Q: How does an antibody grip a largely helical surface where charged side chains, which are costly to take out of water, lie among hydrophobic ones? The target is a peptidoglycan binding-like domain-containing protein from Sulfurovum sp. bin170.

Target: MNETDFESLKLGCQGSMVLIAQKMLNSIGYQLEENGDFDIKMEQAVRDFQIDSNSLAVNGVIDSETMIAIDTAISLQKAS

Starting antibody Fv: VH: EVQLVESGGGLVQPGGSLRLSCAASGFSVSNYAMHWVRQAPGKGLEWVASIVLKIDETSYADSVKGRFTISADTSKNTAYLQMNSLRAEDTAVYYCARRQYGRLKYWGQGTLVTVSS VL: DIQMTQSPSSLSASVGDRVTITCRASQSIYIPVAWYQQKPGKAPKLLIYSADKLESGVPSRFSGSRSGTDFTLTISSLQPEDFATYYCQQSDEYPYTFGQGTKVEIK

This is the structural model for those sequences.
């Protein structure tokens, strides 16, 4: 079957997907520059999120599981 | 709902030992960073220690390194602070807190430790 | 280590007053400062979790701001329930550190 996976976002990545991730993380309480550049501050925020999330690897990399978890966290905040 | 309940505080002589417990409910201690923060009578907040079980990391304030040990028991969903070689300046209310997204969002009500002759 | 220098250490104010509390980090930080409110005999309560973002349920009269390493908590119109001690806190690196606190008292 198709081997296309979500392309992971990590330190040094740039572009619109990084910008989207920054906006998503900020909506749950981080304060990243929304500039589309995955920097050290963003890596730390991702590590902090992964520490506080069930069953995620803590590596500062946004893989598909981490992205889904961020989206879920946003949804749970709105449901409150 | 998230709740944290500290226990184990009391009166102890200098040089003594005490173990504080922080019983957690509404979440698993294996999934979140757990912290101890203390407050001496009439004074401000001082971070003491943290544990992140998920990655087996612990950290300590310089004032307690070598004397205090933070740990957790997932089967009891409880974090602990083992305090040895206690000094008068360790007298404080000890709070446990759970981090969420880099901040200490949930706090217990605290347990008082008095170190006095 | 990052030192958090908070000022003033205390202030007296009346209901309706605008109150400003300042916190300075000793170096650049990349996780914004949190602000806590503590009433006597109670645990601290998170007010602001990102320099300028309010925790859920916190009244809009509270606001925060950042300029470089200076962070400010403002209460635009002080209410009776706002008399408390306020702390800033950095979580950029261990050891996590708090400002020494600002006690807001009724005039």
């Amino acid at each position: 079957m198709n081997e296309t996976d979500f392309e992971s976002l990590k330190l040094g990545c740039q572009g619109s997907m990084v910008l989207i991730a920054q906006k998503m993380l900020n909506s749950i309480g981080y304060q990243l520059e929304e500039n589309g550049d995955f920097d050290i501050k963003m890596e730390q925020a991702v590590r902090d999120f992964q520490i506080d999330s069930n069953s995620l690897a803590v590596n500062g990399v946004i893989d598909s599981e981490t992205m889904i978890a961020i989206d879920t966290a946003i949804s749970l905040q709105k449901a409150s | 709902e998230v709740q944290l309940v500290e226990s184990g505080g009391g009166l102890v002589q200098p040089g003594g030992s005490l173990r504080l417990s922080c019983a957690a409910s509404g979440f698993s201690v294996s999934n979140y960073a757990m912290h101890w923060v203390r407050q001496a009578p009439g004074k401000g907040l001082e971070w003491v220690a943290s544990i992140v079980l998920k990655i087996d990391e612990t950290s300590y304030a310089d004032s307690v390194k070598g004397r205090f040990t933070i740990s957790a028991d997932t089967s009891k969903n409880t974090a602990y602070l083992q305090m040895n070689s206690l000094r008068a300046e360790d007298t404080a209310v000890y709070y446990c807190a759970r981090r969420q997204y880099g901040r200490l969002k949930y706090w217990g009500q605290g347990t008082l430790v008095t170190v006095s002759s | 280590d990052i030192q958090m220098t908070q000022s003033p250490s205390s202030l007296s104010a009346s209901v309706g007053d605008r109150v400003t509390i300042t916190c300075r980090a000793s170096q650049s930080i990349y996780i914004p400062v949190a602000w806590y409110q503590q009433k006597p005999g109670k645990a601290p309560k998170l007010l602001i979790y990102s320099a300028d973002k309010l925790e859920s349920g916190v009244p809009s009269r509270f606001s925060g701001s950042r300029s470089g390493t200076d962070f400010t908590l403002t209460i635009s119109s002080l209410q009776p329930e706002d008399f408390a001690t306020y702390y800033c806190q950095q979580s950029d690196e261990y050891p996590y550190t708090f400002g020494q606190g600002t006690k807001v008292e009724i005039k």

A: It has to fit the surface and compensate the polar groups it buries. Every structure and binding effect here is computed, not measured. HC and LC mark heavy- and light-chain residues, numbered sequentially along each chain; unmarked residues are the target's.

Q: HC Val52 in CDR-H2 touches Ile51, and framework LC Tyr49 touches Gly29. Is alanine in place of both expected to enhance or reduce affinity?

A: Expected to reduce it, so the reference, our best design so far, stands. No reliable pose emerges, though lost packing is a plausible cause.

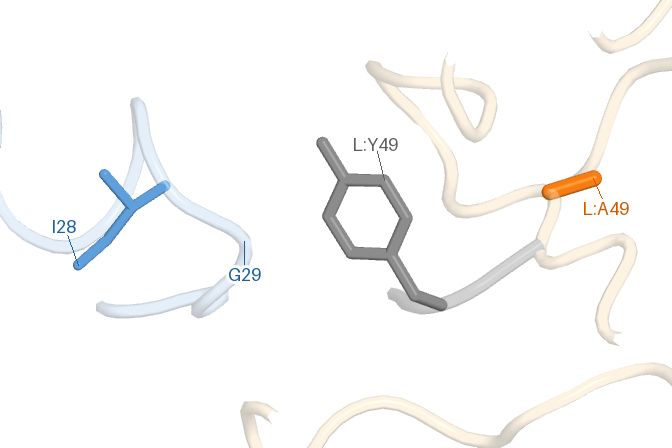
Alanine (orange) in place of LC Tyr49 (gray), laid onto the earlier pose, with target Ile28 and Gly29 (blue). Throughout, dashed lines are the polar contacts of just the one model drawn; only those that persist from model to model count as bonds in the text.

Q: HC Tyr32 in CDR-H1 rests on Asp52, while HC Gly102 in CDR-H3 grazes target Tyr30, Asp48 and Asp52. Should a mutant with arginine in place of both keep, gain or lose binding?

A: Likely to gain, and it becomes the reference. HC Arg32 hydrogen-bonds to Asn54 and the Asp52 backbone. HC Arg102 lies against target Tyr30 and forms a salt bridge with Asp48. Positive charge presumably suits this acidic patch, but neither mutation can be credited alone.

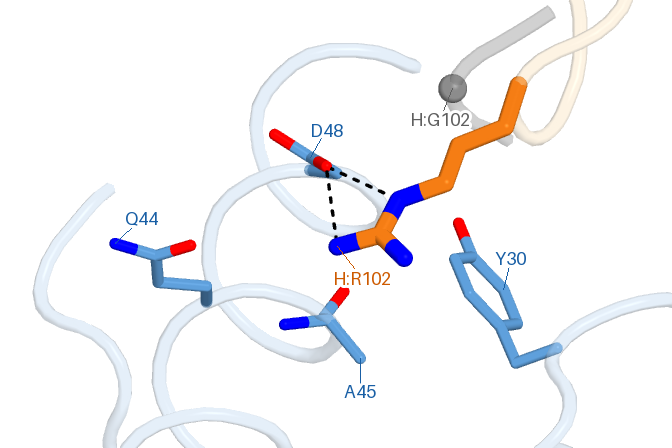
Arginine in place of HC Gly102, with target Tyr30 and Asp48.

Q: LC Tyr30 in CDR-L1 contacts Gln31, Leu32 and Lys41; LC Ser56 in CDR-L2 hydrogen-bonds to the Ser80 backbone. What happens with serine in place of LC Tyr30 and tyrosine in place of LC Ser56?

A: Binding probably stays level, and neither is kept. LC Ser30 hydrogen-bonds to Lys41, while LC Tyr56 touches Ser80 without the old bond. Gains and losses may cancel.

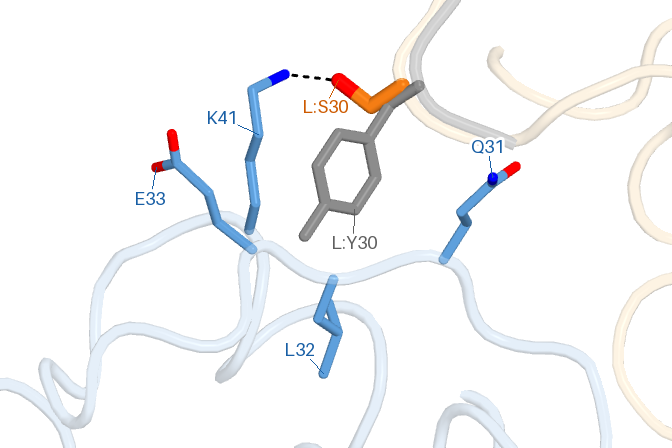
Serine in place of LC Tyr30, with target Gln31, Leu32 and Lys41.

Q: HC Arg103 in CDR-H3 hydrogen-bonds to the Ile28 backbone. Would a mutant with leucine in its place outcompete the reference?

A: No, plausibly it would lose. Leucine's side chain cannot donate that bond and finds no steady contact, which may explain the drop.

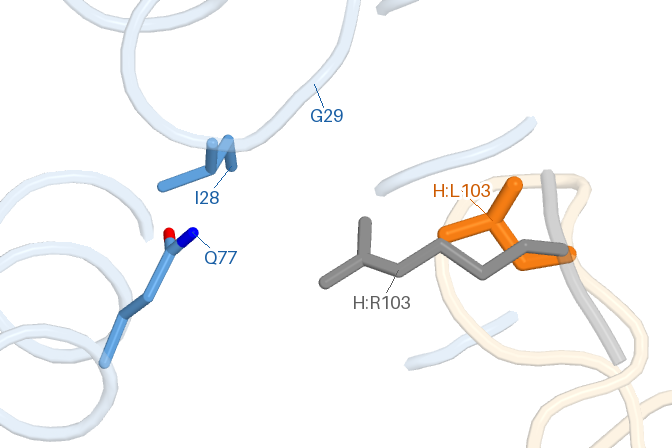
Leucine in place of HC Arg103, with target Ile28 and Gln77.

Q: HC Arg102 pairs with Asp48, and LC Ser56 bonds to Ser80. Will asparagine and glutamate in their respective places engage the target more strongly?

A: No, the prediction is less strongly. HC Asn102 bonds to the Gly29 backbone, but the salt bridge goes, as do the hydrogen bonds to Ser80 and Ile28. Either mutation could be responsible.

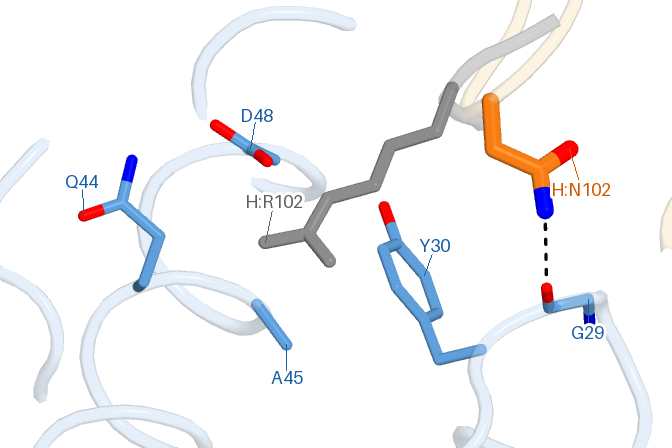
Asparagine in place of HC Arg102, with target Gly29, Tyr30 and Asp48.

Q: LC Lys53 in CDR-L2 leans on Ser27. Is leucine in its place expected to enhance or reduce affinity?

A: Expected to do neither, so lysine stays. Leucine only brushes Gly29, suggesting that the Ser27 contact contributes little.

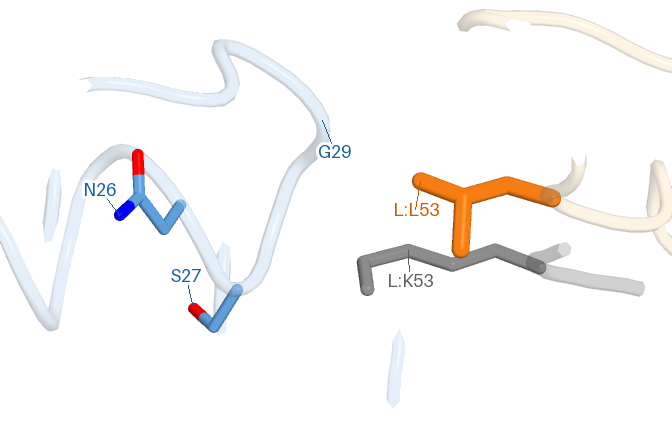
Leucine in place of LC Lys53, with target Ser27 and Gly29.

Q: With glutamine in place of LC Tyr30, which touches Gln31, Leu32 and Lys41, should the mutant keep, gain or lose binding?

A: Likely to keep it, leaving the reference unchanged. Glutamine retains only the Lys41 contact, so the ring seems dispensable in this pose.

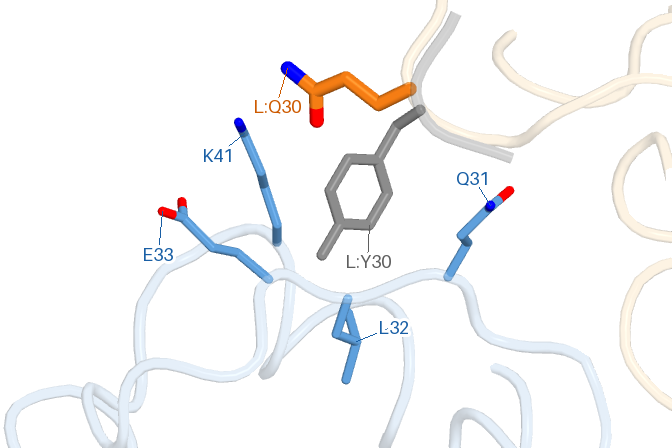
Glutamine in place of LC Tyr30, with target Gln31, Leu32 and Lys41.

Q: HC Asn31 in CDR-H1 touches Asn54, and HC Arg99 in CDR-H3 forms a salt bridge with Asp52. What happens with isoleucine and serine in their respective places?

A: Binding probably deteriorates sharply. The pose is too uncertain to read, but removing a positive charge beside Asp52 is a reasonable suspect.

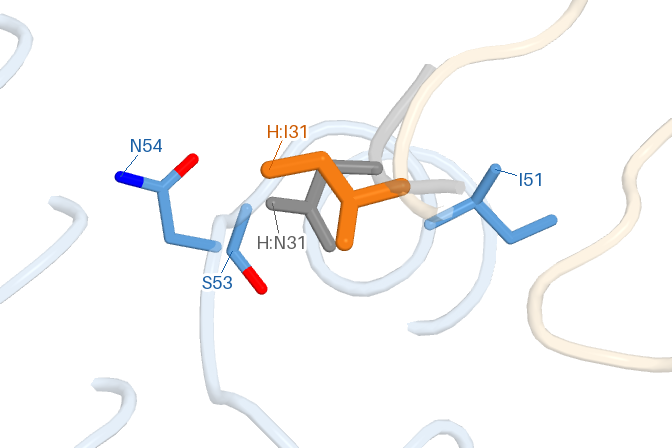
Isoleucine in place of HC Asn31, with target Ser53 and Asn54.

Q: Would a mutant with valine in place of LC Tyr30, still against Gln31, Leu32 and Lys41, outcompete the reference?

A: Yes, plausibly it would, and it becomes the reference. Valine contacts Leu32, Lys41 and Ala45, and its backbone hydrogen-bonds to that of Gln31. A compact hydrophobic side chain may seat the loop better than tyrosine or the polar replacements do.

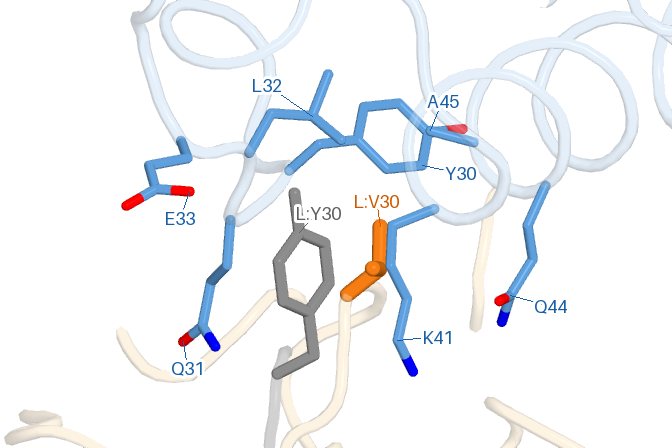
Valine in place of LC Tyr30, with target Gln31, Leu32, Lys41 and Ala45.

Q: LC Pro32 in CDR-L1 sits against Gly29 and Gln31. Will serine in its place engage the target more strongly?

A: No, about as strongly in the prediction, so proline stays. Serine hardly reaches Gln31, and the pose shifts. New CDR-H1 contacts may offset the loss of HC Arg99's bonds to Asp48.

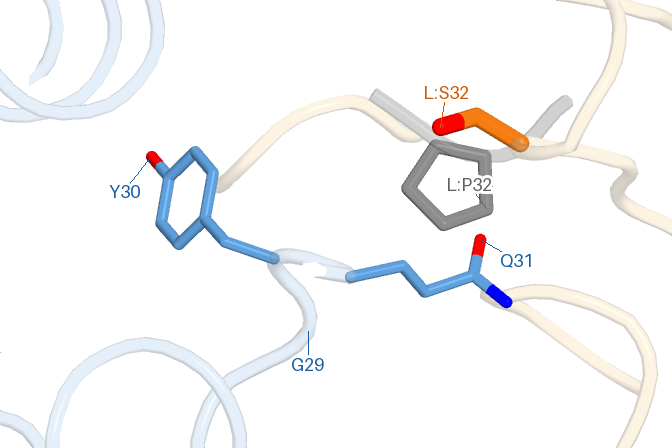
Serine in place of LC Pro32, with target Gly29 and Gln31.

Q: In CDR-H2, HC Lys54 hydrogen-bonds to the backbones of Gln50, Ile51 and Ser53, and HC Ile55 touches Val58. Is phenylalanine in place of both expected to enhance or reduce affinity?

A: Expected to reduce it greatly, with no trustworthy pose. Phenylalanine cannot replace lysine's bonds to backbone carbonyls, and two rings may crowd the site.

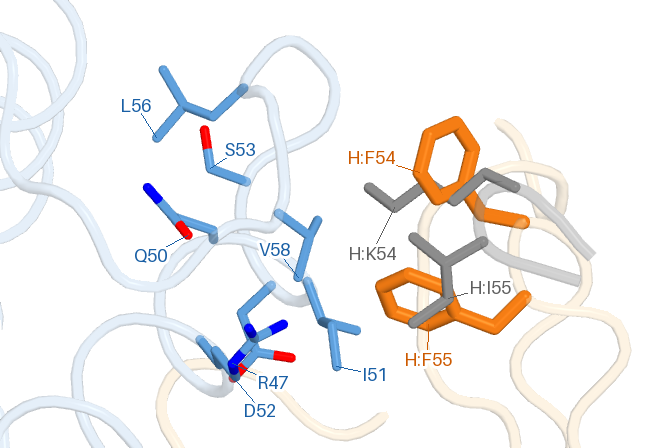
Phenylalanine in place of HC Lys54 and HC Ile55, with target Gln50, Ile51, Ser53 and Val58.

Q: HC Arg99 now forms salt bridges with both Asp48 and Asp52. With alanine in its place, should the mutant keep, gain or lose binding?

A: Likely to lose a great deal. Alanine scarcely reaches Asp52, and although HC Arg102 picks up Asp48, that apparently cannot replace one arginine serving both carboxylates.

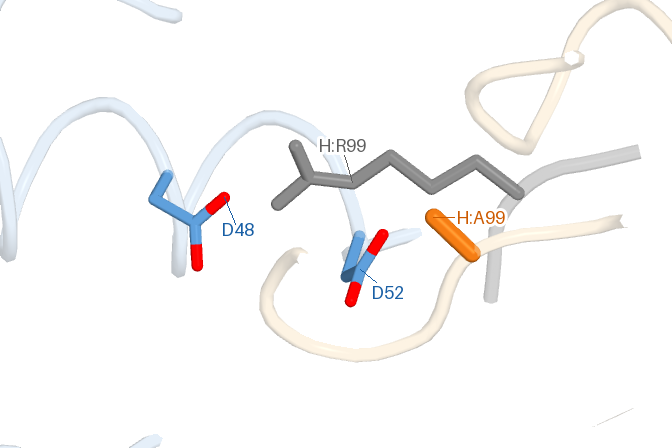
Alanine in place of HC Arg99, with target Asp48 and Asp52.

Q: LC Ile29 and LC Val30 both bond to Gln31 through their backbones, and the valine touches Leu32, Lys41 and Ala45. What happens with alanine and tyrosine in their respective places?

A: Binding probably improves greatly, making this the reference. The pose shifts: LC Tyr30 now lies against Glu33, and LC Ala29 has no stable target contact. Only that alanine separates this mutant from the earlier reference carrying LC Tyr30 and the added arginines, so it seems to help indirectly, perhaps by letting the loop resettle.

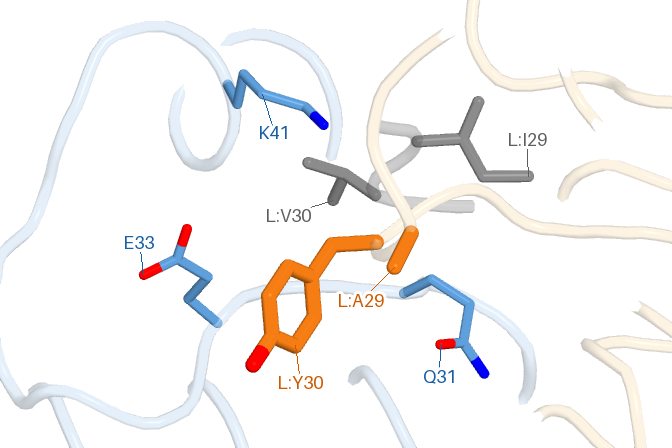
Alanine and tyrosine in place of LC Ile29 and LC Val30, with the old binder laid onto the new pose beside target Gln31, Glu33 and Lys41.

Q: HC Ala33 in CDR-H1 grazes Ile51 and Asp52, and LC Tyr30 touches Glu33. Would a mutant with phenylalanine and asparagine in their respective places outcompete the reference?

A: No, plausibly it would lose by a wide margin. HC Phe33 contacts Ile51, but HC Lys54 loses its bond there, and LC Asn30 only skims Gln31 and Glu33. Crowding, lost packing or both could be the cause.

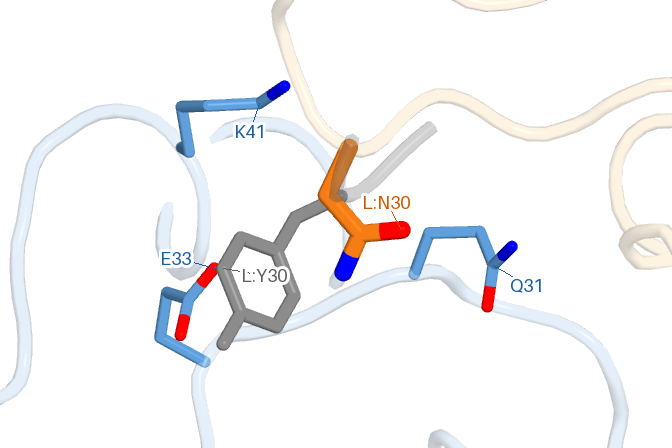
Asparagine in place of LC Tyr30, with target Gln31 and Glu33.

Q: HC Arg99 bridges both aspartates; LC Tyr49 touches Gly29 and hydrogen-bonds to Gln77. Will tyrosine and tryptophan in their respective places engage the target more strongly?

A: No, far less strongly by prediction. HC Tyr99 hydrogen-bonds to Asp48, and LC Trp49 contacts Ile28, Gly29 and Gln77. Added packing seemingly cannot repay the lost salt bridges and Gln77 bond.

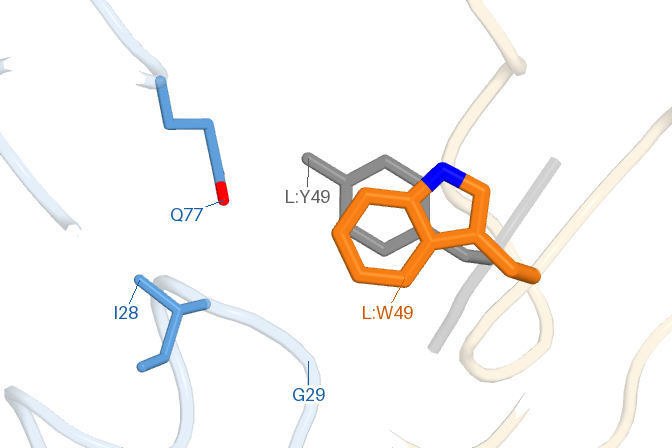
Tryptophan in place of LC Tyr49, with target Ile28, Gly29 and Gln77.

Q: In CDR-H3, HC Tyr101 nestles among target Ile28, Tyr30, Phe49, Asp52 and Ala73, while HC Arg102 pairs with Asp48. Are valine and isoleucine in their respective places expected to enhance or reduce affinity?

A: Expected to reduce it greatly. Both touch target Gly29 and Tyr30, and HC Val101 keeps a backbone bond to Asp52. The ring's wider reach and the salt bridge vanish together, so either loss may matter.

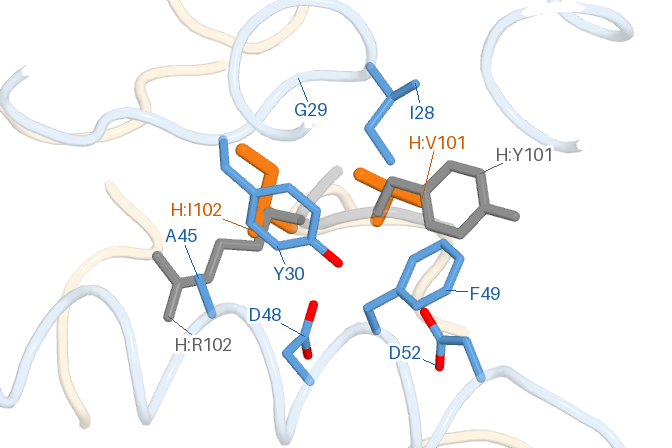
Valine and isoleucine in place of HC Tyr101 and HC Arg102, with target Ile28, Tyr30, Asp48 and Phe49.

Q: Which design comes out best overall?

A: The one with arginine in place of HC Tyr32 and HC Gly102, and alanine in place of LC Ile29. It is predicted to bind far better than the start, with a confidently modelled interface.

Its sequence: VH: EVQLVESGGGLVQPGGSLRLSCAASGFSVSNRAMHWVRQAPGKGLEWVASIVLKIDETSYADSVKGRFTISADTSKNTAYLQMNSLRAEDTAVYYCARRQYRRLKYWGQGTLVTVSS VL: DIQMTQSPSSLSASVGDRVTITCRASQSAYIPVAWYQQKPGKAPKLLIYSADKLESGVPSRFSGSRSGTDFTLTISSLQPEDFATYYCQQSDEYPYTFGQGTKVEIK

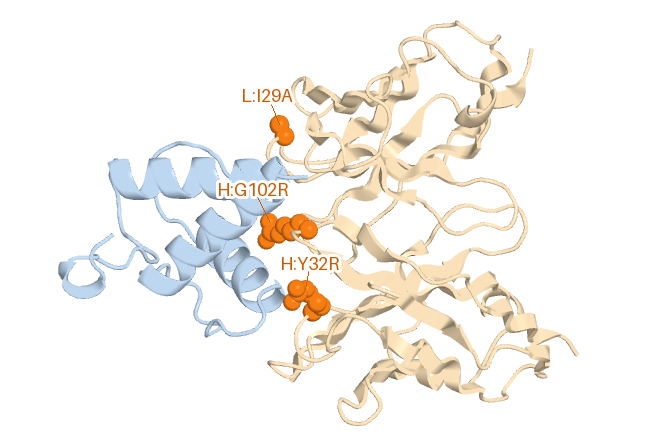
The final complex, with the target pale blue, the binder pale orange and side chains changed from the start as orange spheres.

Q: What does this target want from a binder?

A: The predictions favor arginines around Asp48 and Asp52, most clearly HC Arg99, with HC Arg32 and HC Arg102 supported as a pair. They also favor hydrogen-bond donors facing the target's backbone, from HC Arg103 and probably HC Lys54. Tyrosines appear to suit HC position 101, in the hydrophobic patch, and LC position 49, beside Gly29, though that evidence comes from double mutants.

LC positions 30, 32 and 53 look more tolerant. Valine is favored at LC position 30 beside LC Ile29, but alanine followed by tyrosine fares better still. The predictions discourage stripping positive charge from CDR-H3, or trading the interface's salt bridges and backbone hydrogen bonds for hydrophobic bulk.